Editing a nanobody against a bacterial Lrp/AsnC regulator

The target was a bacterial Lrp/AsnC family transcriptional regulator.

Target sequence: MMLARRKMRLGELADKVGLSPSPCLRRVKRLEREGYIEGYRAALRRDRVGLGFSVFVGVKIDGHANERALKFEEAINIMPEVIGCHLVSGEADYFLEVVVPDLEHYQRFLVGKLLSMPIVREVRSNIAIQTLKAGAPLPLAHLA

Starting nanobody, numbered sequentially along the chain: EVQLVESGGGLVQAGGSLRLSCVASGITLRGRVMAWYRQPPGNERDWVATILNDIANYADSVKGRFTVSRDNAKNTLYLQMNSLEPEDTATYYCWDRRDNIWGQGTLVTVSS

Predicted structure:
């Protein structure tokens, strides 16, 4: 399929266009080896793939015993609708980024996956009305 | 005083059907998230189904066979279980999310 060709490594791209590896390629490989680069992936447009409904969800759980929190975190990690999960300070214990096709899909996720867990005490849903900034590069000026 | 009382469990042959009831007192079911859980012998409680008003969700293992519903006039939650399998053998509990109240359970045994 044509999509598989879009995940070329830099060395593979250089070979395809007849370029030899460069000092830039060596630096990129060093960053990979040293763990600064975690990987590569395409950035998909959510609206073009039918996932234009984003919800930022505050979750408060009952008790903070390590075993119960671990079970909650494991459950969250296998939910494909959840593309981000943070343990946060403040009123909520966790802050999730949930992406679904529409409100009906969100209702099913909310009732079936979050509210069905007894450890979940409270859920506060904040629907993104509009995404104004996303996917910005990391600010690396402090490394200068 | 808030109580949930399950009933309708019993022995049934594989392929059969049962309807469980959960009668609530001290709360009204309308507008509450209610769920069914089950605990197989010697195992942890597993989620079965959750309902909020007319929105129901089911565990993959019971989808298409079980239907959760409620009757607000009778303040009763139901679980209709069809096409029962021996793996459905468990004590079934209803749960009120808001007050974290569990019933005492009703035993369902499915024989092969």
């Amino acid at each position: 399929m044509m999509l598989a060709r879009r995940k070329m490594r830099l060395g593979e791209l250089a070979d395809k266009v007849g370029l030899s590896p460069s000092p830039c390629l060596r630096r990129v490989k060093r960053l990979e080896r040293e763990g600064y680069i975690e990987g590569y992936r395409a950035a998909l447009r959510r609206d073009r793939v039918g996932l234009g409904f984003s919800v930022f969800v505050g979750v408060k759980i009952d008790g903070h015993a390590n075993e119960r929190a671990l079970k909650f975190e494991e459950a969250i990690n296998i939910m494909p609708e959840v593309i981000g999960c943070h343990l946060v300070s403040g009123e909520a214990d966790y802050f999730l980024e949930v992406v679904v096709p529409d409100l009906e899909h969100y209702q099913r996720f909310l009732v079936g996956k979050l509210l069905s867990m007894p450890i979940v005490r409270e859920v506060r849903s904040n629907i993104a009305i509009q995404t104004l900034k996303a996917g910005a590069p990391l600010p690396l000026a402090h490394l200068a | 005083e808030v109580q949930l009382v399950e009933s309708g469990g019993g022995l049934v042959q594989a392929g059969g059907s049962l309807r469980l009831s959960c009668v609530a007192s001290g709360i009204t079911l309308r507008g509450r998230v209610m769920a069914w859980y089950r605990q197989p012998p010697g195992n942890e409680r597993d989620w079965v189904a959750t309902i909020l008003n007319d929105i129901a969700n089911y565990a993959d293992s019971v989808k298409g066979r079980f239907t959760v519903s409620r009757d607000n006039a009778k303040n009763t939650l139901y679980l209709q279980m069809n096409s029962l399998e021996p793996e459905d053998t468990a004590t079934y509990y209803c749960w009120d999310r808001r007050d974290n109240i569990w019933g005492q359970g009703t035993l369902v045994t499915v024989s092969s």

Every structure and binding outcome here was computed, and nothing was measured.

The first mutant changed the binder's Thr50 to Gln in CDR2, and it behaved in the prediction as a poorer binder than the starting design. Thr50 had rested against target Val111 and hydrogen bonded to target Ser116, both helical residues. Glutamine can also form hydrogen bonds, but it is longer and may not have fitted. The mutant could not be placed reliably on the target, and the edit was dropped.

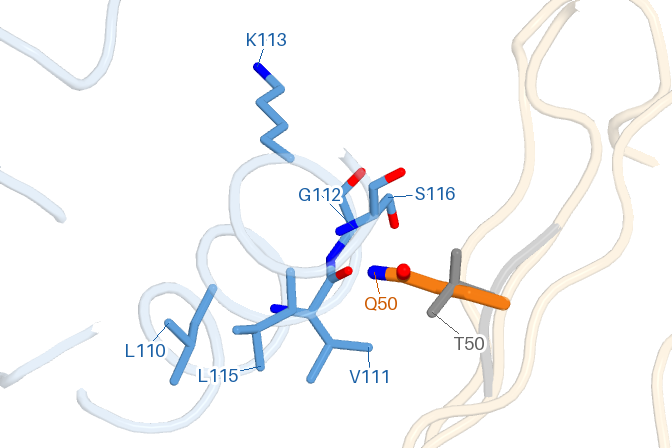
Thr50 to Gln, overlaid on the earlier pose, with the old side chain in gray, the new one in orange and target residues including Val111 and Ser116 in blue. These views use one predicted model apiece and draw its polar contacts as dashes; the text counts only contacts that most of the models share.

The next mutant combined Thr50 to Trp and Asn57 to Tyr in CDR2 with Arg97 to Tyr in CDR3, a set predicted to underperform the starting design. Asn57 had lain against target Gly112. Arg97 had hydrogen bonded to the backbone of target Leu115, Met117, Val120 and Arg121, a network that tyrosine's single hydroxyl would struggle to replace. No dependable pose emerged, and the loss could not be assigned to any one edit.

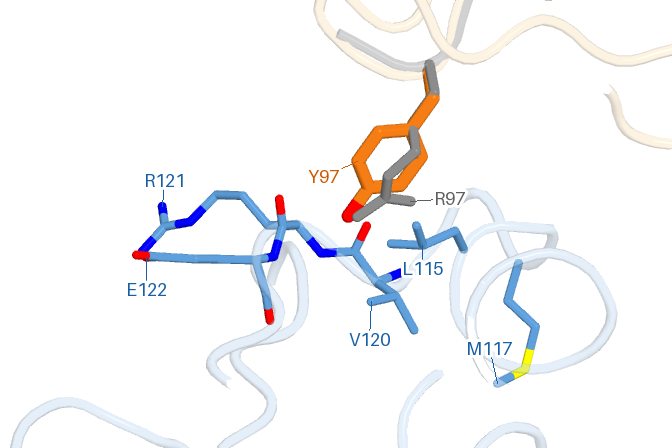
Arg97 to Tyr, overlaid on the earlier pose near target Leu115, Met117, Val120 and Arg121.

When Thr50 to Val, Asn57 to Ser and Arg97 to Asn were introduced into the starting design, predicted binding declined. Valine resembles threonine in shape but lacks a hydroxyl to offer target Ser116, and asparagine has much less reach than arginine. Either could have mattered, but the mutant's position on the target was too uncertain to tell.

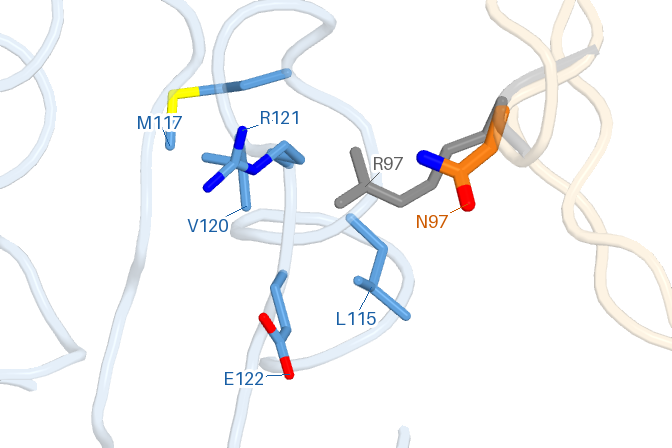
Arg97 to Asn, superimposed on the earlier pose beside target Leu115, Val120 and Arg121.

Bearing Trp95 to Ser and Arg97 to Met, both in CDR3, the binder was predicted to hold the target less strongly. Trp95 had packed against the target's loop residue Pro118, as had the binder's framework residues Tyr37 and Trp102. Aromatic faces suit a proline ring, and serine offers no such surface, while methionine's side chain cannot donate arginine's hydrogen bonds. Both losses may have contributed, though there was no reliable pose to inspect. The starting design remained the best design so far.

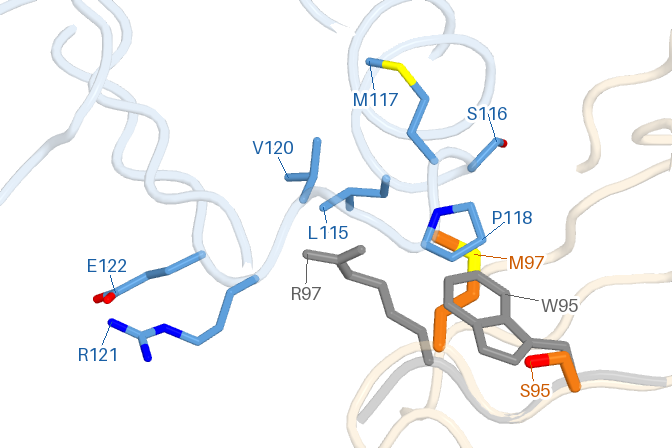
Trp95 to Ser and Arg97 to Met, overlaid on the earlier pose near target Leu115, Pro118 and Val120.

Swapping Val33 to Leu in CDR1 and Asp54 to Gly in CDR2 gave a stronger predicted binder. Leu33 met target Leu115 as valine had, position 54 had no steady target contact in either form, and Thr50 lost its packing against target Val111. The longer leucine may have fitted its hydrophobic partner better, or glycine may have eased the CDR2 turn, but the contacts did not settle the matter. Both edits were carried forward.

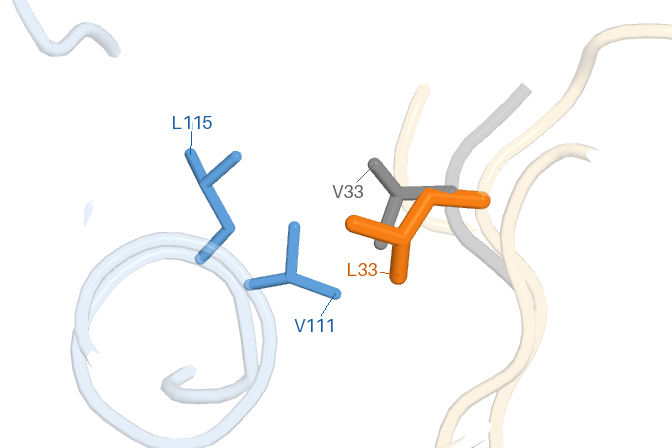
Val33 to Leu, with target Val111 and Leu115.

The sequence containing Asn57 to Tyr was modelled as binding more tightly than the best design so far. Asparagine had touched only target Gly112, whereas tyrosine lay across Arg108, Val111 and Gly112. A glycine leaves a shallow hollow on a helix, and the flat ring probably covered it while reaching the neighbouring side chains. This edit was kept. It had also been part of the losing second mutant, a reminder that a combination can hide a useful change.

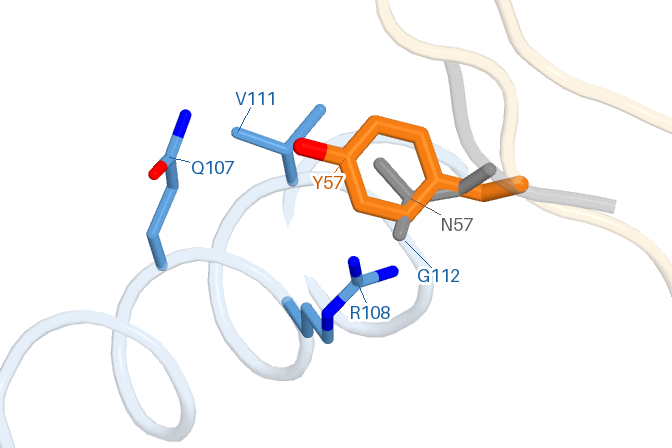
Asn57 to Tyr, with target Gln107, Arg108, Val111 and Gly112.

A mutant with Met34 to Asn in CDR1, plus Gly54 to Asp and Ile55 to Thr in CDR2, behaved in the prediction much like the best design so far. Positions 34 and 54 had no lasting contact with the target before or after. Ile55 by now only grazed target Gln107, so threonine probably gave up little in losing that touch. The edits were not adopted.

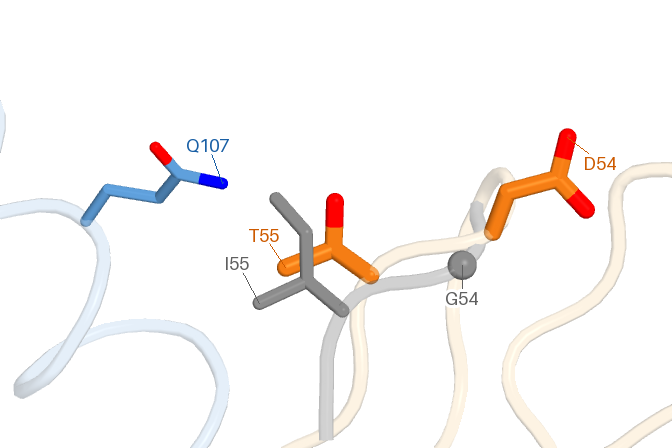
Ile55 to Thr and Gly54 to Asp, with target Gln107.

The pair Leu52 to Phe in CDR2 and Arg97 to Ile fell far below the best design so far in predicted binding. Leu52 had leaned on target Val111, and Arg97 in this design had bonded to the backbone of target Leu115, Val120 and Arg121. Isoleucine's side chain cannot make those bonds, which made it the likelier culprit. With no trustworthy pose, however, a cost from Phe52 could not be excluded, and neither edit was kept.

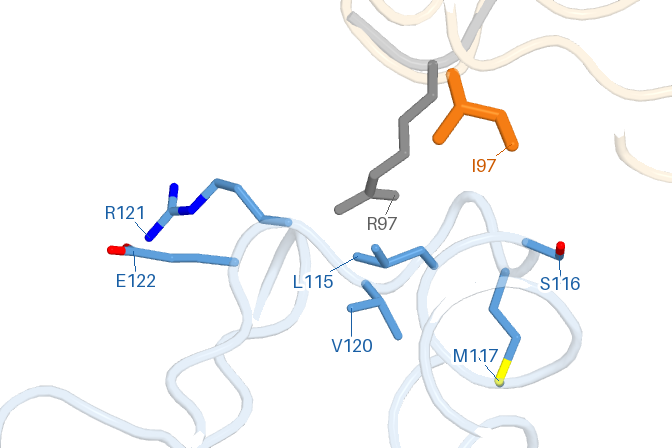
Arg97 to Ile, overlaid on the earlier pose near target Leu115, Val120 and Arg121.

When Arg30 to Ser and Leu33 to Val in CDR1 were introduced along with Tyr57 to Asn, computed binding declined sharply. Position 30 had no steady contact either way, and Val33 only brushed target Leu115. Asn57 still met target Val111 and Gly112 but no longer reached Arg108. Elsewhere, the binder's Trp47 gained a hydrogen bond to target Ser116, Thr50 regained target Val111, and Arg97 bonded to the backbone of target Met117. These gains apparently did not offset the loss of the larger side chains, and the mutant was set aside.

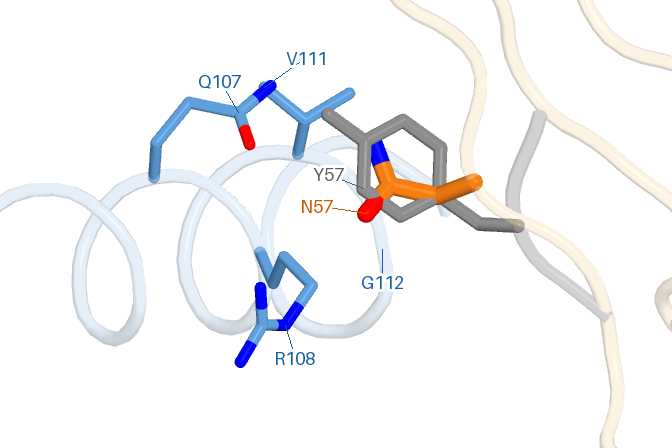
Tyr57 to Asn, with target Arg108, Val111 and Gly112.

Bearing Arg97 to His alone, the binder was predicted to bind far less strongly. This mutant had no convincing pose, but it isolated a position previously changed only in company. Arginine ends in a broad guanidinium group that can donate hydrogen bonds to several backbone carbonyls at once. Histidine is polar too, but is shorter and has fewer donors, so it probably could not span target Leu115, Val120 and Arg121. Arg97 stayed.

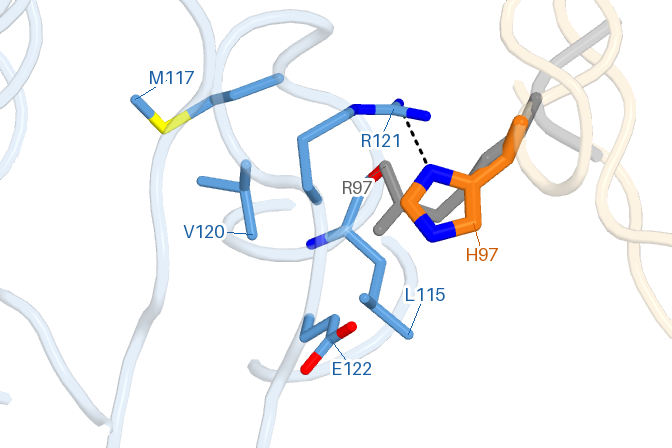
Arg97 to His, with target Leu115, Met117, Val120 and Arg121.

Swapping Thr50 to His left a far weaker predicted binder. Threonine's remaining contact had been its hydrogen bond to target Ser116, and with histidine the complex could not be modelled with confidence. A plausible reading was that the site lay too close to the target helix to accept a ring. The edit was discarded.

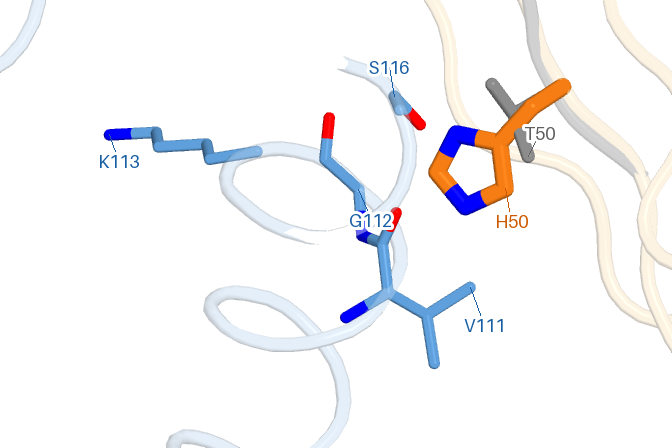
Thr50 to His, superimposed on the earlier pose beside target Val111, Gly112 and Ser116.

The sequence containing Asn100 to Arg in CDR3 bound with about the same predicted tightness as the best design so far. Asparagine had made no consistent contact, while arginine formed a salt bridge with target Asp62 and hydrogen bonds to the backbone of target Pro118 and Val120. The new contacts did not explain the flat result. Perhaps the cost of ordering a flexible, charged side chain and stripping away its water cancelled the benefit. Asn100 was retained.

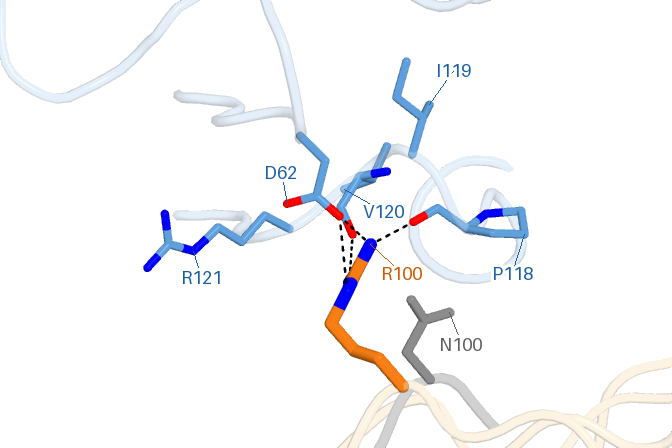
Asn100 to Arg, with target Asp62, Pro118 and Val120.

The Thr50 to Gln mutant, now made in the design carrying Leu33, Gly54 and Tyr57, behaved in the prediction as a severely compromised binder. Once again, replacing the threonine bonded to target Ser116 left no reliable pose. The edits gathered nearby had apparently made no room for a longer side chain, and threonine stayed.

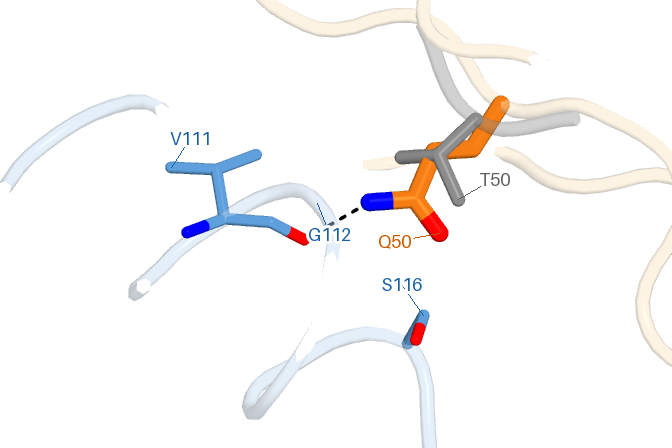
Thr50 to Gln, with target Val111, Gly112 and Ser116.

The set of Arg30 to Ser, Leu33 to Val and the CDR3 edit Arg98 to Lys roughly matched the best design so far in predicted binding. Positions 30 and 98 had no steady contacts before or after, Val33 just skimmed target Leu115, and Arg97 picked up a bond to the backbone of target Met117. The same two CDR1 edits had accompanied Tyr57 to Asn in the earlier sharp decline, so this comparison pointed to the missing tyrosine as the main cause there. None of the three edits was carried forward.

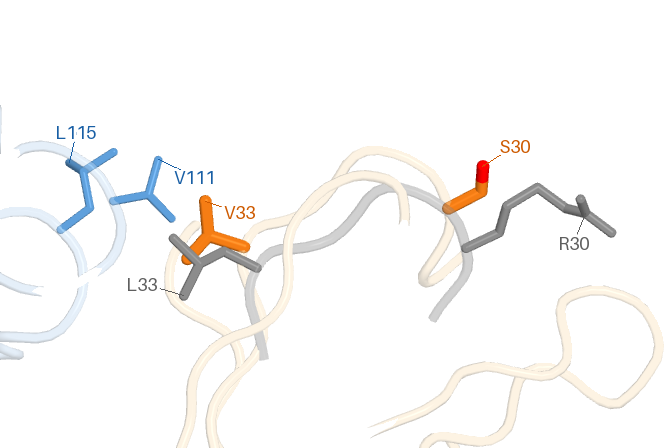
Leu33 to Val and Arg30 to Ser, with target Val111 and Leu115.

When Leu52 to Tyr and Ala56 to Gly in CDR2 were introduced with Arg98 to Glu, predicted binding improved. Tyr52 sat against target Val111 as leucine had. Gly56 came lightly against target Arg108, where alanine had had no steady contact, and position 98 still had none. A broader ring over the valine, a more flexible loop or the shift in charge could each have helped, but they were not tested separately. This mutant became the best design so far.

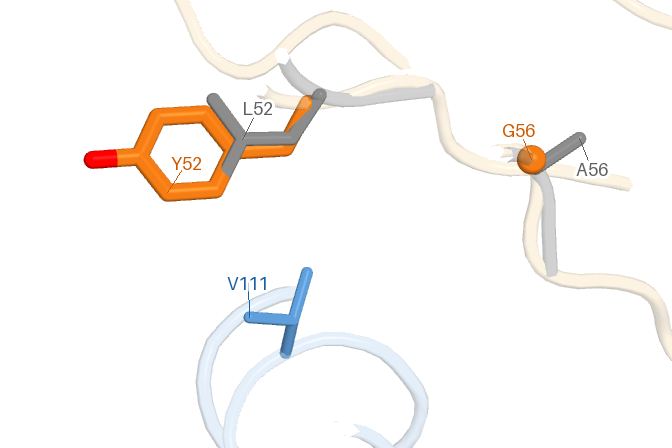
Leu52 to Tyr and Ala56 to Gly, with target Val111.

Bearing Tyr57 to Trp, the binder was expected to bind less strongly. In the best design so far, Tyr57 had made a hydrogen bond to target Gln107 as well as covering Arg108, Val111 and Gly112. Tryptophan kept the packing but lost the bond, suggesting that a larger ring was no substitute for a well-placed hydroxyl. Tyrosine was kept.

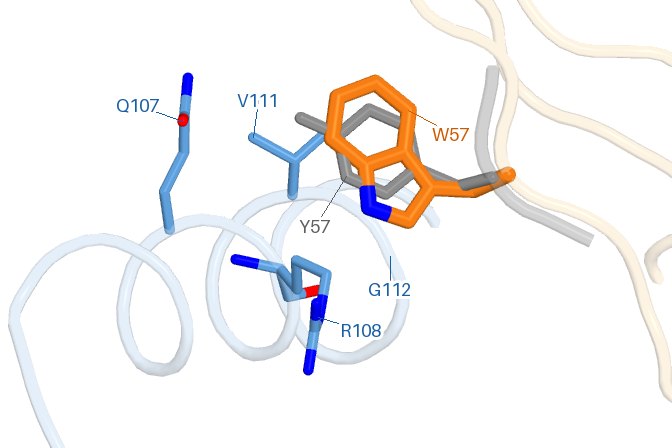
Tyr57 to Trp, with target Gln107, Arg108, Val111 and Gly112.

The best design overall carried Val33 to Leu, Leu52 to Tyr, Asp54 to Gly, Ala56 to Gly, Asn57 to Tyr and Arg98 to Glu. It was predicted to bind far better than the starting design, although confidence in its modelled interface was only moderate.

Final sequence: EVQLVESGGGLVQAGGSLRLSCVASGITLRGRLMAWYRQPPGNERDWVATIYNGIGYYADSVKGRFTVSRDNAKNTLYLQMNSLEPEDTATYYCWDREDNIWGQGTLVTVSS

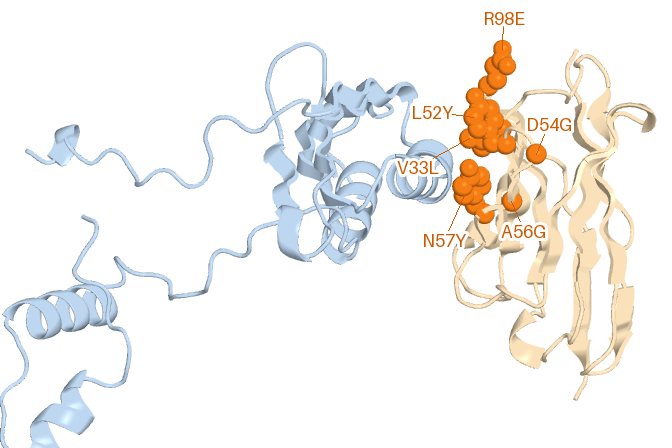
The whole final complex, with the target in pale blue, the binder in pale orange and the side chains that differ from the start as orange spheres.

The predictions favored a binder that covered the target's helical stretch from Gln107 to Ser116 and gripped the loop and strand just beyond it. They favored arginine at binder position 97 to bond with the target backbone, and the small threonine at 50 to bond with target Ser116. At 57, tyrosine did better than asparagine or tryptophan, lying over target Arg108, Val111 and Gly112 while reaching Gln107. Leu33 and Tyr52 supplied hydrophobic surface for target Leu115 and Val111, though neither edit was tested alone.

Around these, the binder's Tyr37, Trp95 and Trp102 gathered on target Pro118, Trp47 covered target Gly112 and Ser116, and Glu44 formed a salt bridge with target Lys71. The models supported keeping them, but none was probed individually. The predictions argued against longer or bulkier side chains at 50 and against every replacement tried at 97, and they gave no clear reward for the extra polar contacts of an arginine at 100.